Interviewer: The target is a YlxR family protein from an Actinomycetota bacterium, and the sequence shown may be one domain of it. The binder is a minibinder of 88 residues.
Target sequence: MLKKEPIRTCVGCRQKKPKTKLVRIVKEHKEVIIDDTGKKSGRGAYICLNEKCIEQALRSDSLSRALKCTFDEKTLAAELLKKAGHKNDQTSQGNG
Starting binder sequence: QEFYAYIKKEDDNKFVVSIDIDGVDHNLNAVIEDGKLKLTILNDDDKEVTVTLEGKIRAYQDKDGNYRFAGDLSEQEILDQMIALALQ

Structure prediction before any mutation:
Amino acid sequence: MLKKEPIRTCVGCRQKKPKTKLVRIVKEHKEVIIDDTGKKSGRGAYICLNEKCIEQALRSDSLSRALKCTFDEKTLAAELLKKAGHKNDQTSQGNG
Amino acid sequence: QEFYAYIKKEDDNKFVVSIDIDGVDHNLNAVIEDGKLKLTILNDDDKEVTVTLEGKIRAYQDKDGNYRFAGDLSEQEILDQMIALALQ
């Protein structure tokens, strides 16, 4: 098996996946944000971009524990859910 | 339990290092200047910490195309420094 993209664990479902299949959440200057680049410095956590994993992570405080900080998890979860909905809509609606 | 650094080249002398430590991902910036490896991370206190490793260190690609750092320090010694920096 060839070594390719690194494998990370989703904090929601706990499954191991290539990091390119996950969304990185990072703590940056007292804020917790979605790291669209995958390059932001510091401590990060990974999650699948779907309702099940996002809701599980919120229910279990998995992001707060992984990032070692308290933050508005519900607002971040809402942002992730919106992003998950746009991804699905993009596939369904054929927006070019 | 082995730790592994994934190194991605960003520019001629600049790299992003990603290390999974106990299920937590840590990203460091790496720059090679004048044969010296300089590592930078934003720590848990939101402070940017920089360490320049001793000795001459270069980046190279292995046969699978993965970037690695080595030189006067071994790959393991460099990895240990990255882990120490990430856990500050």
Where on the target does the binder sit?

Designer: It sits on a strongly basic face. Target strands supply R8, R24, K27, R43, G44 and Y46, along with one acidic residue, E28. Nearby loops add M1, H29, K30 and the stretch from G38 to G42, and K19 comes from a helix. The binder covers this face mostly with its strands. All structures and binding effects here are computed estimates, and only experiments could confirm them.

Interviewer: The first variant has two substitutions, E to Y at position 10 and T to I at position 40. What happens?

Designer: Predicted affinity falls sharply, so the starting design stays the running best. E10, on the first strand, packs against the target's K39 and forms a salt bridge with it. T40, on strand 4, only grazes S41. With both changed, the model finds no reliable placement for the binder. Y has no negative charge to offer K39, which may contribute, but the pair is not separated.

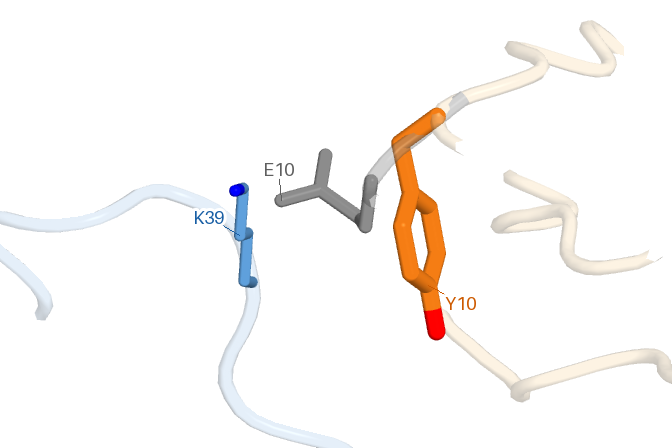
Binder position 10, with the old E side chain in gray, the new Y in orange and the target's K39 in blue. Throughout, dashed lines are the polar contacts of just the one model drawn; the text goes by what most predictions agree on, which may be fewer bonds.

Interviewer: Next, V to A at position 24 and D to S at position 46.

Designer: Predicted binding is essentially unchanged, and the running best stays. V24, on strand 3, packs on the target's R43, while the smaller A makes only light contact with G44 and A66. On strand 5, D46 uses its side chain to hydrogen-bond the backbone of H29 and K30, whereas S46 just packs on H29. Contacts are lost without a predicted cost, and the contact list does not say why.

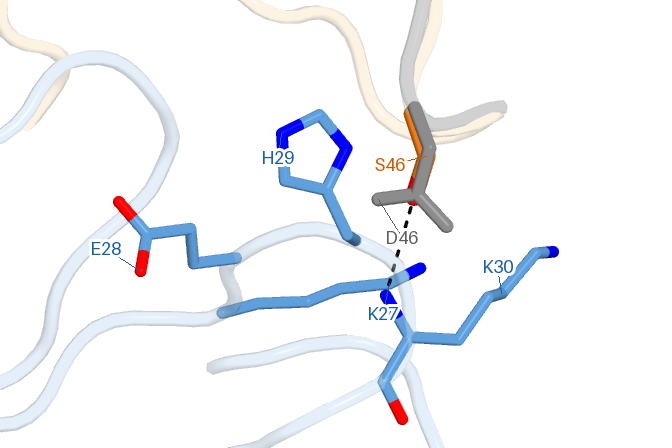
D to S at binder position 46, beside the target's K27, E28, H29 and K30.

Interviewer: Now L to R at position 42, together with D to Y at position 64.

Designer: This variant is expected to be a stronger binder, and it becomes the running best with both substitutions. On strand 4, L42 packs on the target's E28, H29 and S41. R42 loses that packing in this model but keeps its backbone hydrogen bond to S41. In a loop, D64 hardly meets L2, while Y64 packs on M1. The larger aromatic side chain may help there, though either substitution could be responsible.

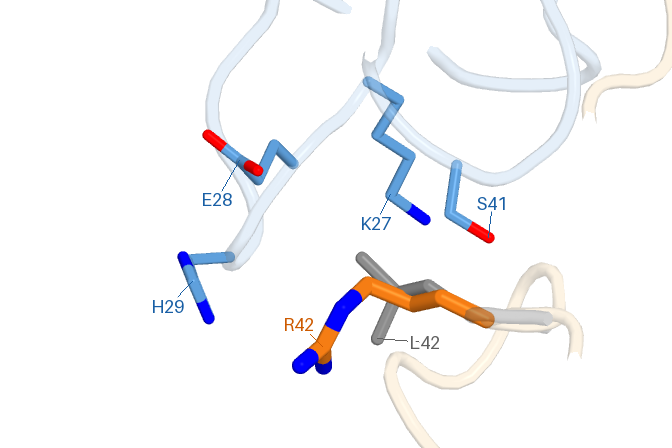
L to R at binder position 42, with the target's K27, E28, H29 and S41.

Interviewer: Position 10 comes up again, this time E to G, with S to Y at position 18.

Designer: Predicted binding is much weaker, so the running best holds. E10 still has its salt bridge to K39 before the change, and S18, on strand 2, hydrogen-bonds the target's R8 and K19. Afterwards the model has no dependable pose. G has no side chain to pair with K39, and Y is far bulkier than S, so either could plausibly hurt.

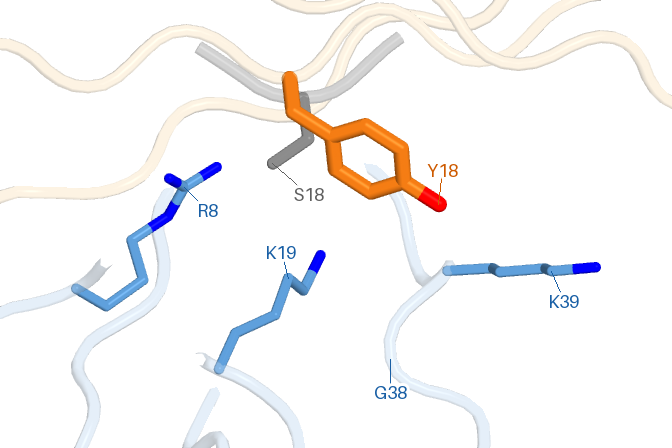
S to Y at binder position 18, near the target's R8, K19, G38 and K39.

Interviewer: A single substitution follows: D to E at position 25.

Designer: It is predicted to destabilize the complex badly, and the running best is unchanged. D25, on strand 3, forms salt bridges with R8 and R24, packs on R8 and Y46, hydrogen-bonds Y46, and pairs backbone to backbone with G44. E keeps the negative charge, so charge alone cannot explain the loss of a trustworthy pose. The longer side chain may be harder to fit here.

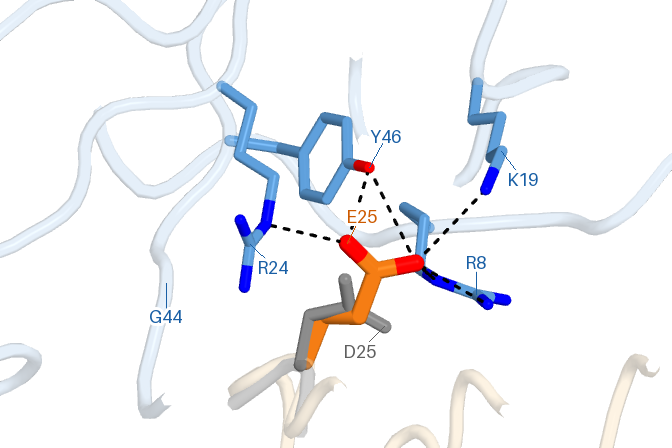
D to E at binder position 25, with the target's R8, K19, R24, G44 and Y46.

Interviewer: What about Y to I at position 4 with V to A at position 24?

Designer: Predicted affinity falls, and the running best remains. Y4, in a loop, packs on the target's K3, but I4 only brushes M1. V24 gives up its packing on R43 for slight contact with R43 and G44. Reduced packing is a likely reason, though the variant does not show which position matters more.

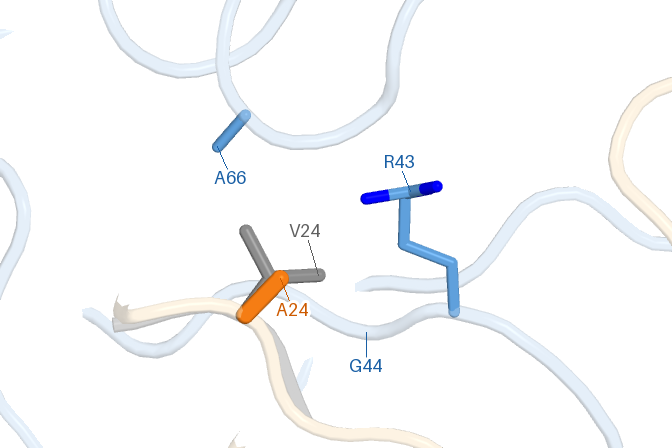
V to A at binder position 24, beside the target's R43, G44 and A66.

Interviewer: And H to Y at position 26, on its own?

Designer: Predicted affinity holds steady, so the substitution is not carried forward. H26, on strand 3, lightly touches G42 and R43. Y26 packs on R43, and neighbouring D25 gains packing on G44. The extra contact brings no predicted benefit, and the contacts do not explain why.

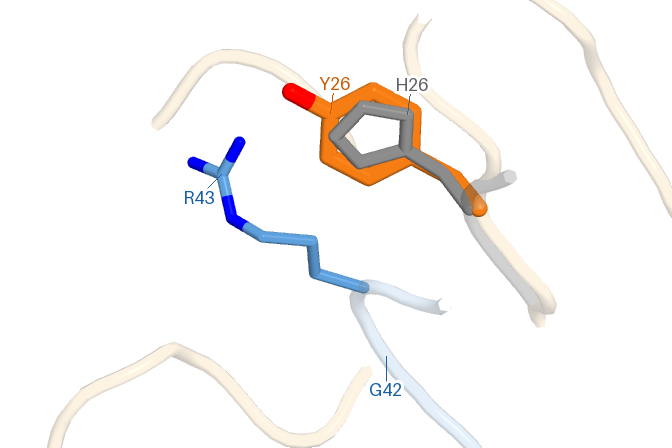
H to Y at binder position 26, near the target's G42 and R43.

Interviewer: The next pair is Y to G at position 64 and R to S at position 68.

Designer: This is expected to be a weaker binder, and the running best stays. Y64 loses its packing on the target's M1, and R68, on strand 7, loses a marginal contact with L2. Neither replacement touches the target steadily. Both new side chains are smaller, which probably leaves this edge less covered, but the two effects cannot be split.

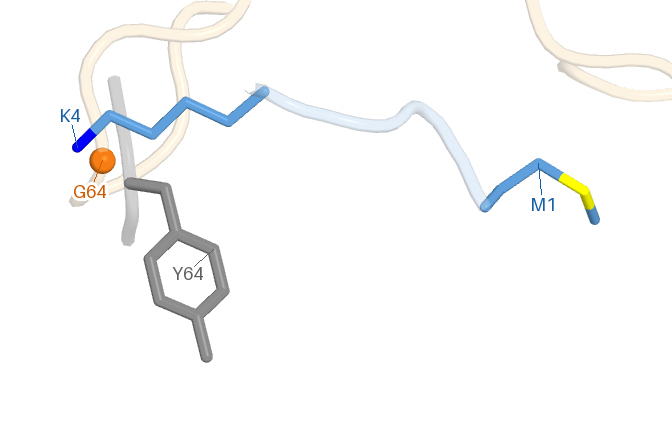
Y to G at binder position 64, with the target's M1 and K4.

Interviewer: Then V to I at position 16, alone.

Designer: Predicted binding is stronger, and I16 joins the running best. V16, on strand 2, packs on the target's K39, and I16 does the same. The kind of contact is unchanged, but I is slightly larger and may cover more of the lysine's carbon chain.

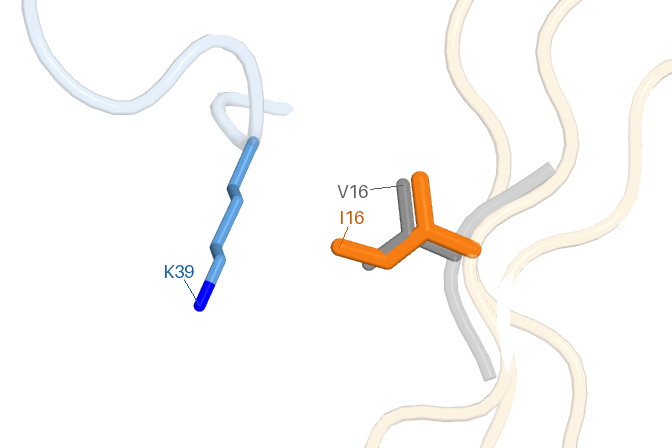
V to I at binder position 16, against the target's K39.

Interviewer: D to E at position 25 returns, now with R to D at position 42.

Designer: Predicted affinity drops steeply, and the running best is kept. D25 still holds its salt bridges to R8 and R24 beforehand. R42 packs on E28 and S41, and its side chain hydrogen-bonds the backbone of K27 and S41. The variant gives no reliable pose. D42 would set a negative charge near the target's acidic E28, a plausible problem, but the change at 25 may also contribute.

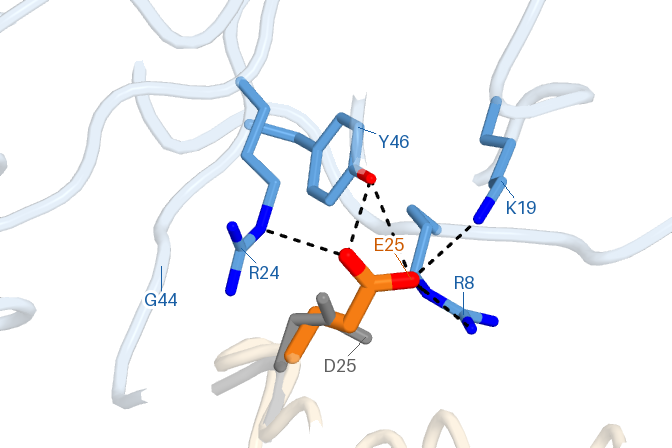
D to E at binder position 25 in the variant that also carries D42, with the target's R8, K19, R24, G44 and Y46.

Interviewer: The same D to E at position 25 appears once more, paired with Q to K at position 81.

Designer: This variant is predicted to stabilize the complex, and both substitutions enter the running best. E25 keeps the salt bridges to R8 and R24, adds one to K19, and gains a backbone hydrogen bond to R24. Position 81, on a helix, has no steady target contact before or after. S18 loses its hydrogen bond to R8. Reaching a third basic residue may help, yet E25 fares badly alone before I16 is present, so its effect seems to depend on context, or the prediction is unsteady.

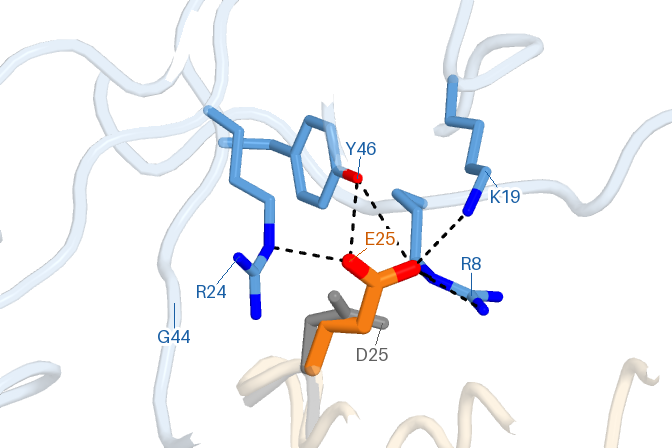
D to E at binder position 25 in the variant that also carries K81, with the target's R8, K19, R24, G44 and Y46.

Interviewer: What does N to E at position 27 do?

Designer: Predicted binding is far weaker, and the running best stands. On strand 3, N27 hydrogen-bonds the backbone of the target's G38 and K40 through its side chain, while its own backbone bonds with S41 and G42. It also packs on R24 and S41. E27 leaves no dependable pose. Its longer, charged side chain probably cannot replace N's compact amide.

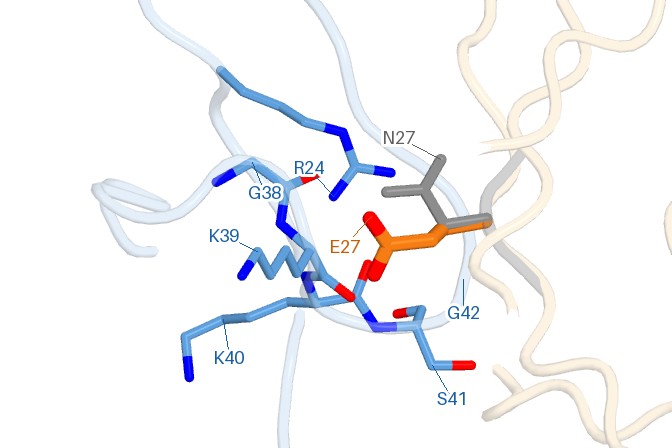
N to E at binder position 27, laid onto the earlier design's pose, with the target's R24, G38, K39, K40, S41 and G42.

Interviewer: Next come D to N at position 12 and R to D at position 42.

Designer: The variant is expected to be a much weaker binder, so nothing carries over. D12 lies in a loop without steady target contact, whereas R42 packs on E28 and S41. The pose is lost again. Suspicion falls on D42, whose charge matches that of E28, although N12 is not ruled out.

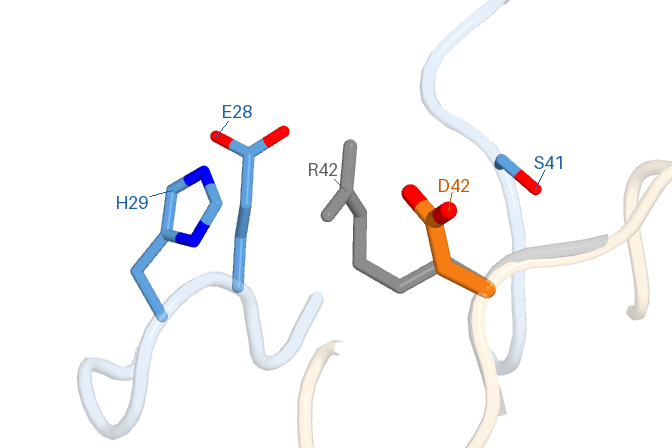
R to D at binder position 42, laid onto the earlier design's pose, with the target's E28, H29 and S41.

Interviewer: And E to Y at position 10 with S to L at position 18?

Designer: Predicted affinity falls heavily, and the running best is retained. E10 has its salt bridge with K39 to lose, while S18 now only skims R8 and K19. No trustworthy pose remains. Neither Y nor L can supply the missing negative charge, which may matter, but the two changes are again tied together.

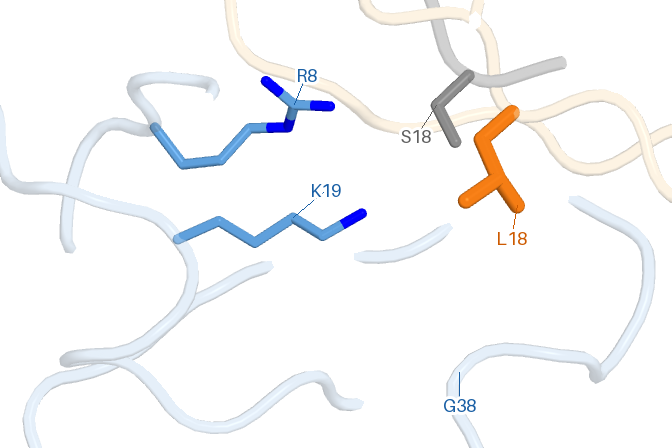
S to L at binder position 18, near the target's R8, K19 and G38.

Interviewer: Now R to D at position 42 with D to S at position 44.

Designer: It is predicted to destabilize the complex strongly, and the running best does not change. D44, in a loop, forms a salt bridge with the target's R43, and its backbone hydrogen-bonds K27. R42 packs on E28 and S41. The model cannot place this variant with confidence. S44 has no charge to pair with R43, and D42 faces E28, so both are reasonable suspects.

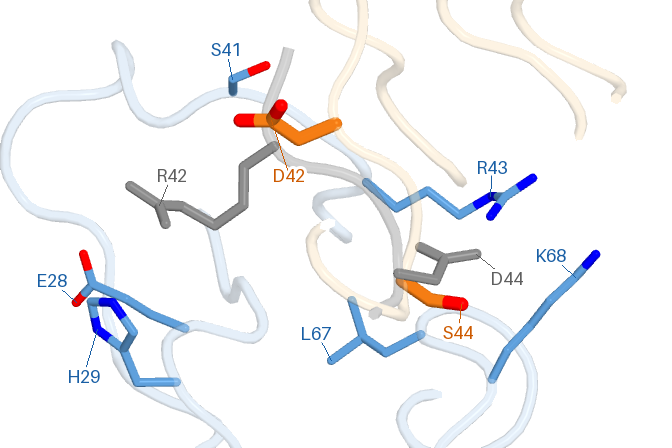
R to D at position 42 and D to S at position 44 of the binder, with the target's E28, H29, S41, R43, L67 and K68.

Interviewer: The last variant has E to T at position 25 and I to T at position 41.

Designer: Predicted binding is much weaker, leaving the running best as it is. T25 still packs on R8 and Y46 and keeps its backbone bonds to R24 and G44, but the salt bridges to R8, K19 and R24 disappear. On strand 4, I41 packs on G42, while T41 hydrogen-bonds that residue's backbone. N27 and R42 also lose their backbone bonds to S41. Uncharged T cannot pair with the three basic residues, a likely part of the loss, though T41 may share in it.

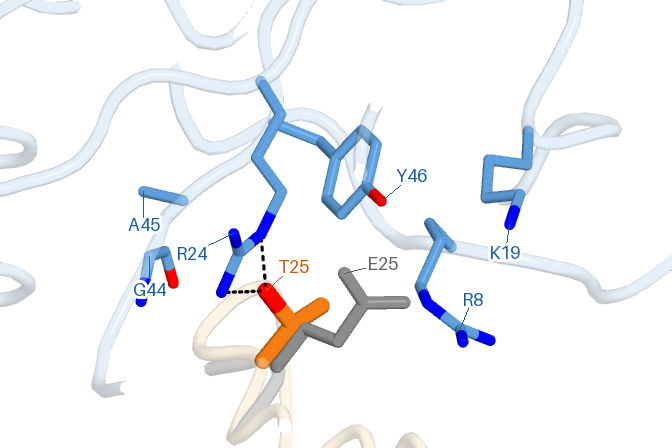
E to T at binder position 25, with the target's R8, K19, R24, G44, A45 and Y46.

Interviewer: Which design finishes as the overall best?

Designer: The one with I16, E25, R42, Y64 and K81. It is predicted to bind far more strongly than the starting design.
Final binder sequence: QEFYAYIKKEDDNKFIVSIDIDGVEHNLNAVIEDGKLKLTIRNDDDKEVTVTLEGKIRAYQDKYGNYRFAGDLSEQEILDKMIALALQ

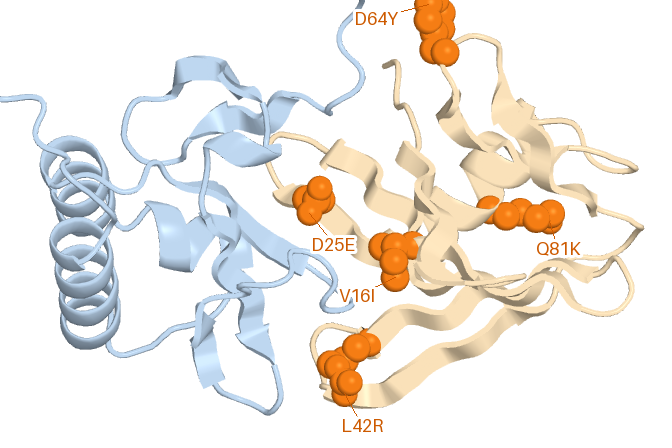
The whole final complex, with the target in pale blue, the binder in pale orange and the side chains that differ from the start as orange spheres.

Interviewer: So what does this target want from a binder?

Designer: The predictions favor acidic side chains facing its basic residues. Position 25 carries the most contacts and appears to need a negative charge. E is the better choice in the final setting, but it fails in two earlier ones. Position 10 seems to want E opposite K39, since Y and G both do badly, though always alongside another change. D44 looks useful against R43 on weaker evidence.

Position 27 favors N, and the longer, charged E is best avoided. At position 42, R suits the surroundings of E28, while D does poorly in all three pairings. Position 16 favors I over V against K39, and position 64 appears to prefer aromatic Y near M1, although its partners blur that lesson.

Some positions look more forgiving. Y26 is neutral, and A24 with S46 costs nothing noticeable, but A24 with I4 does. Large side chains at position 18 remain unresolved, because they are tried only when E10 is also replaced.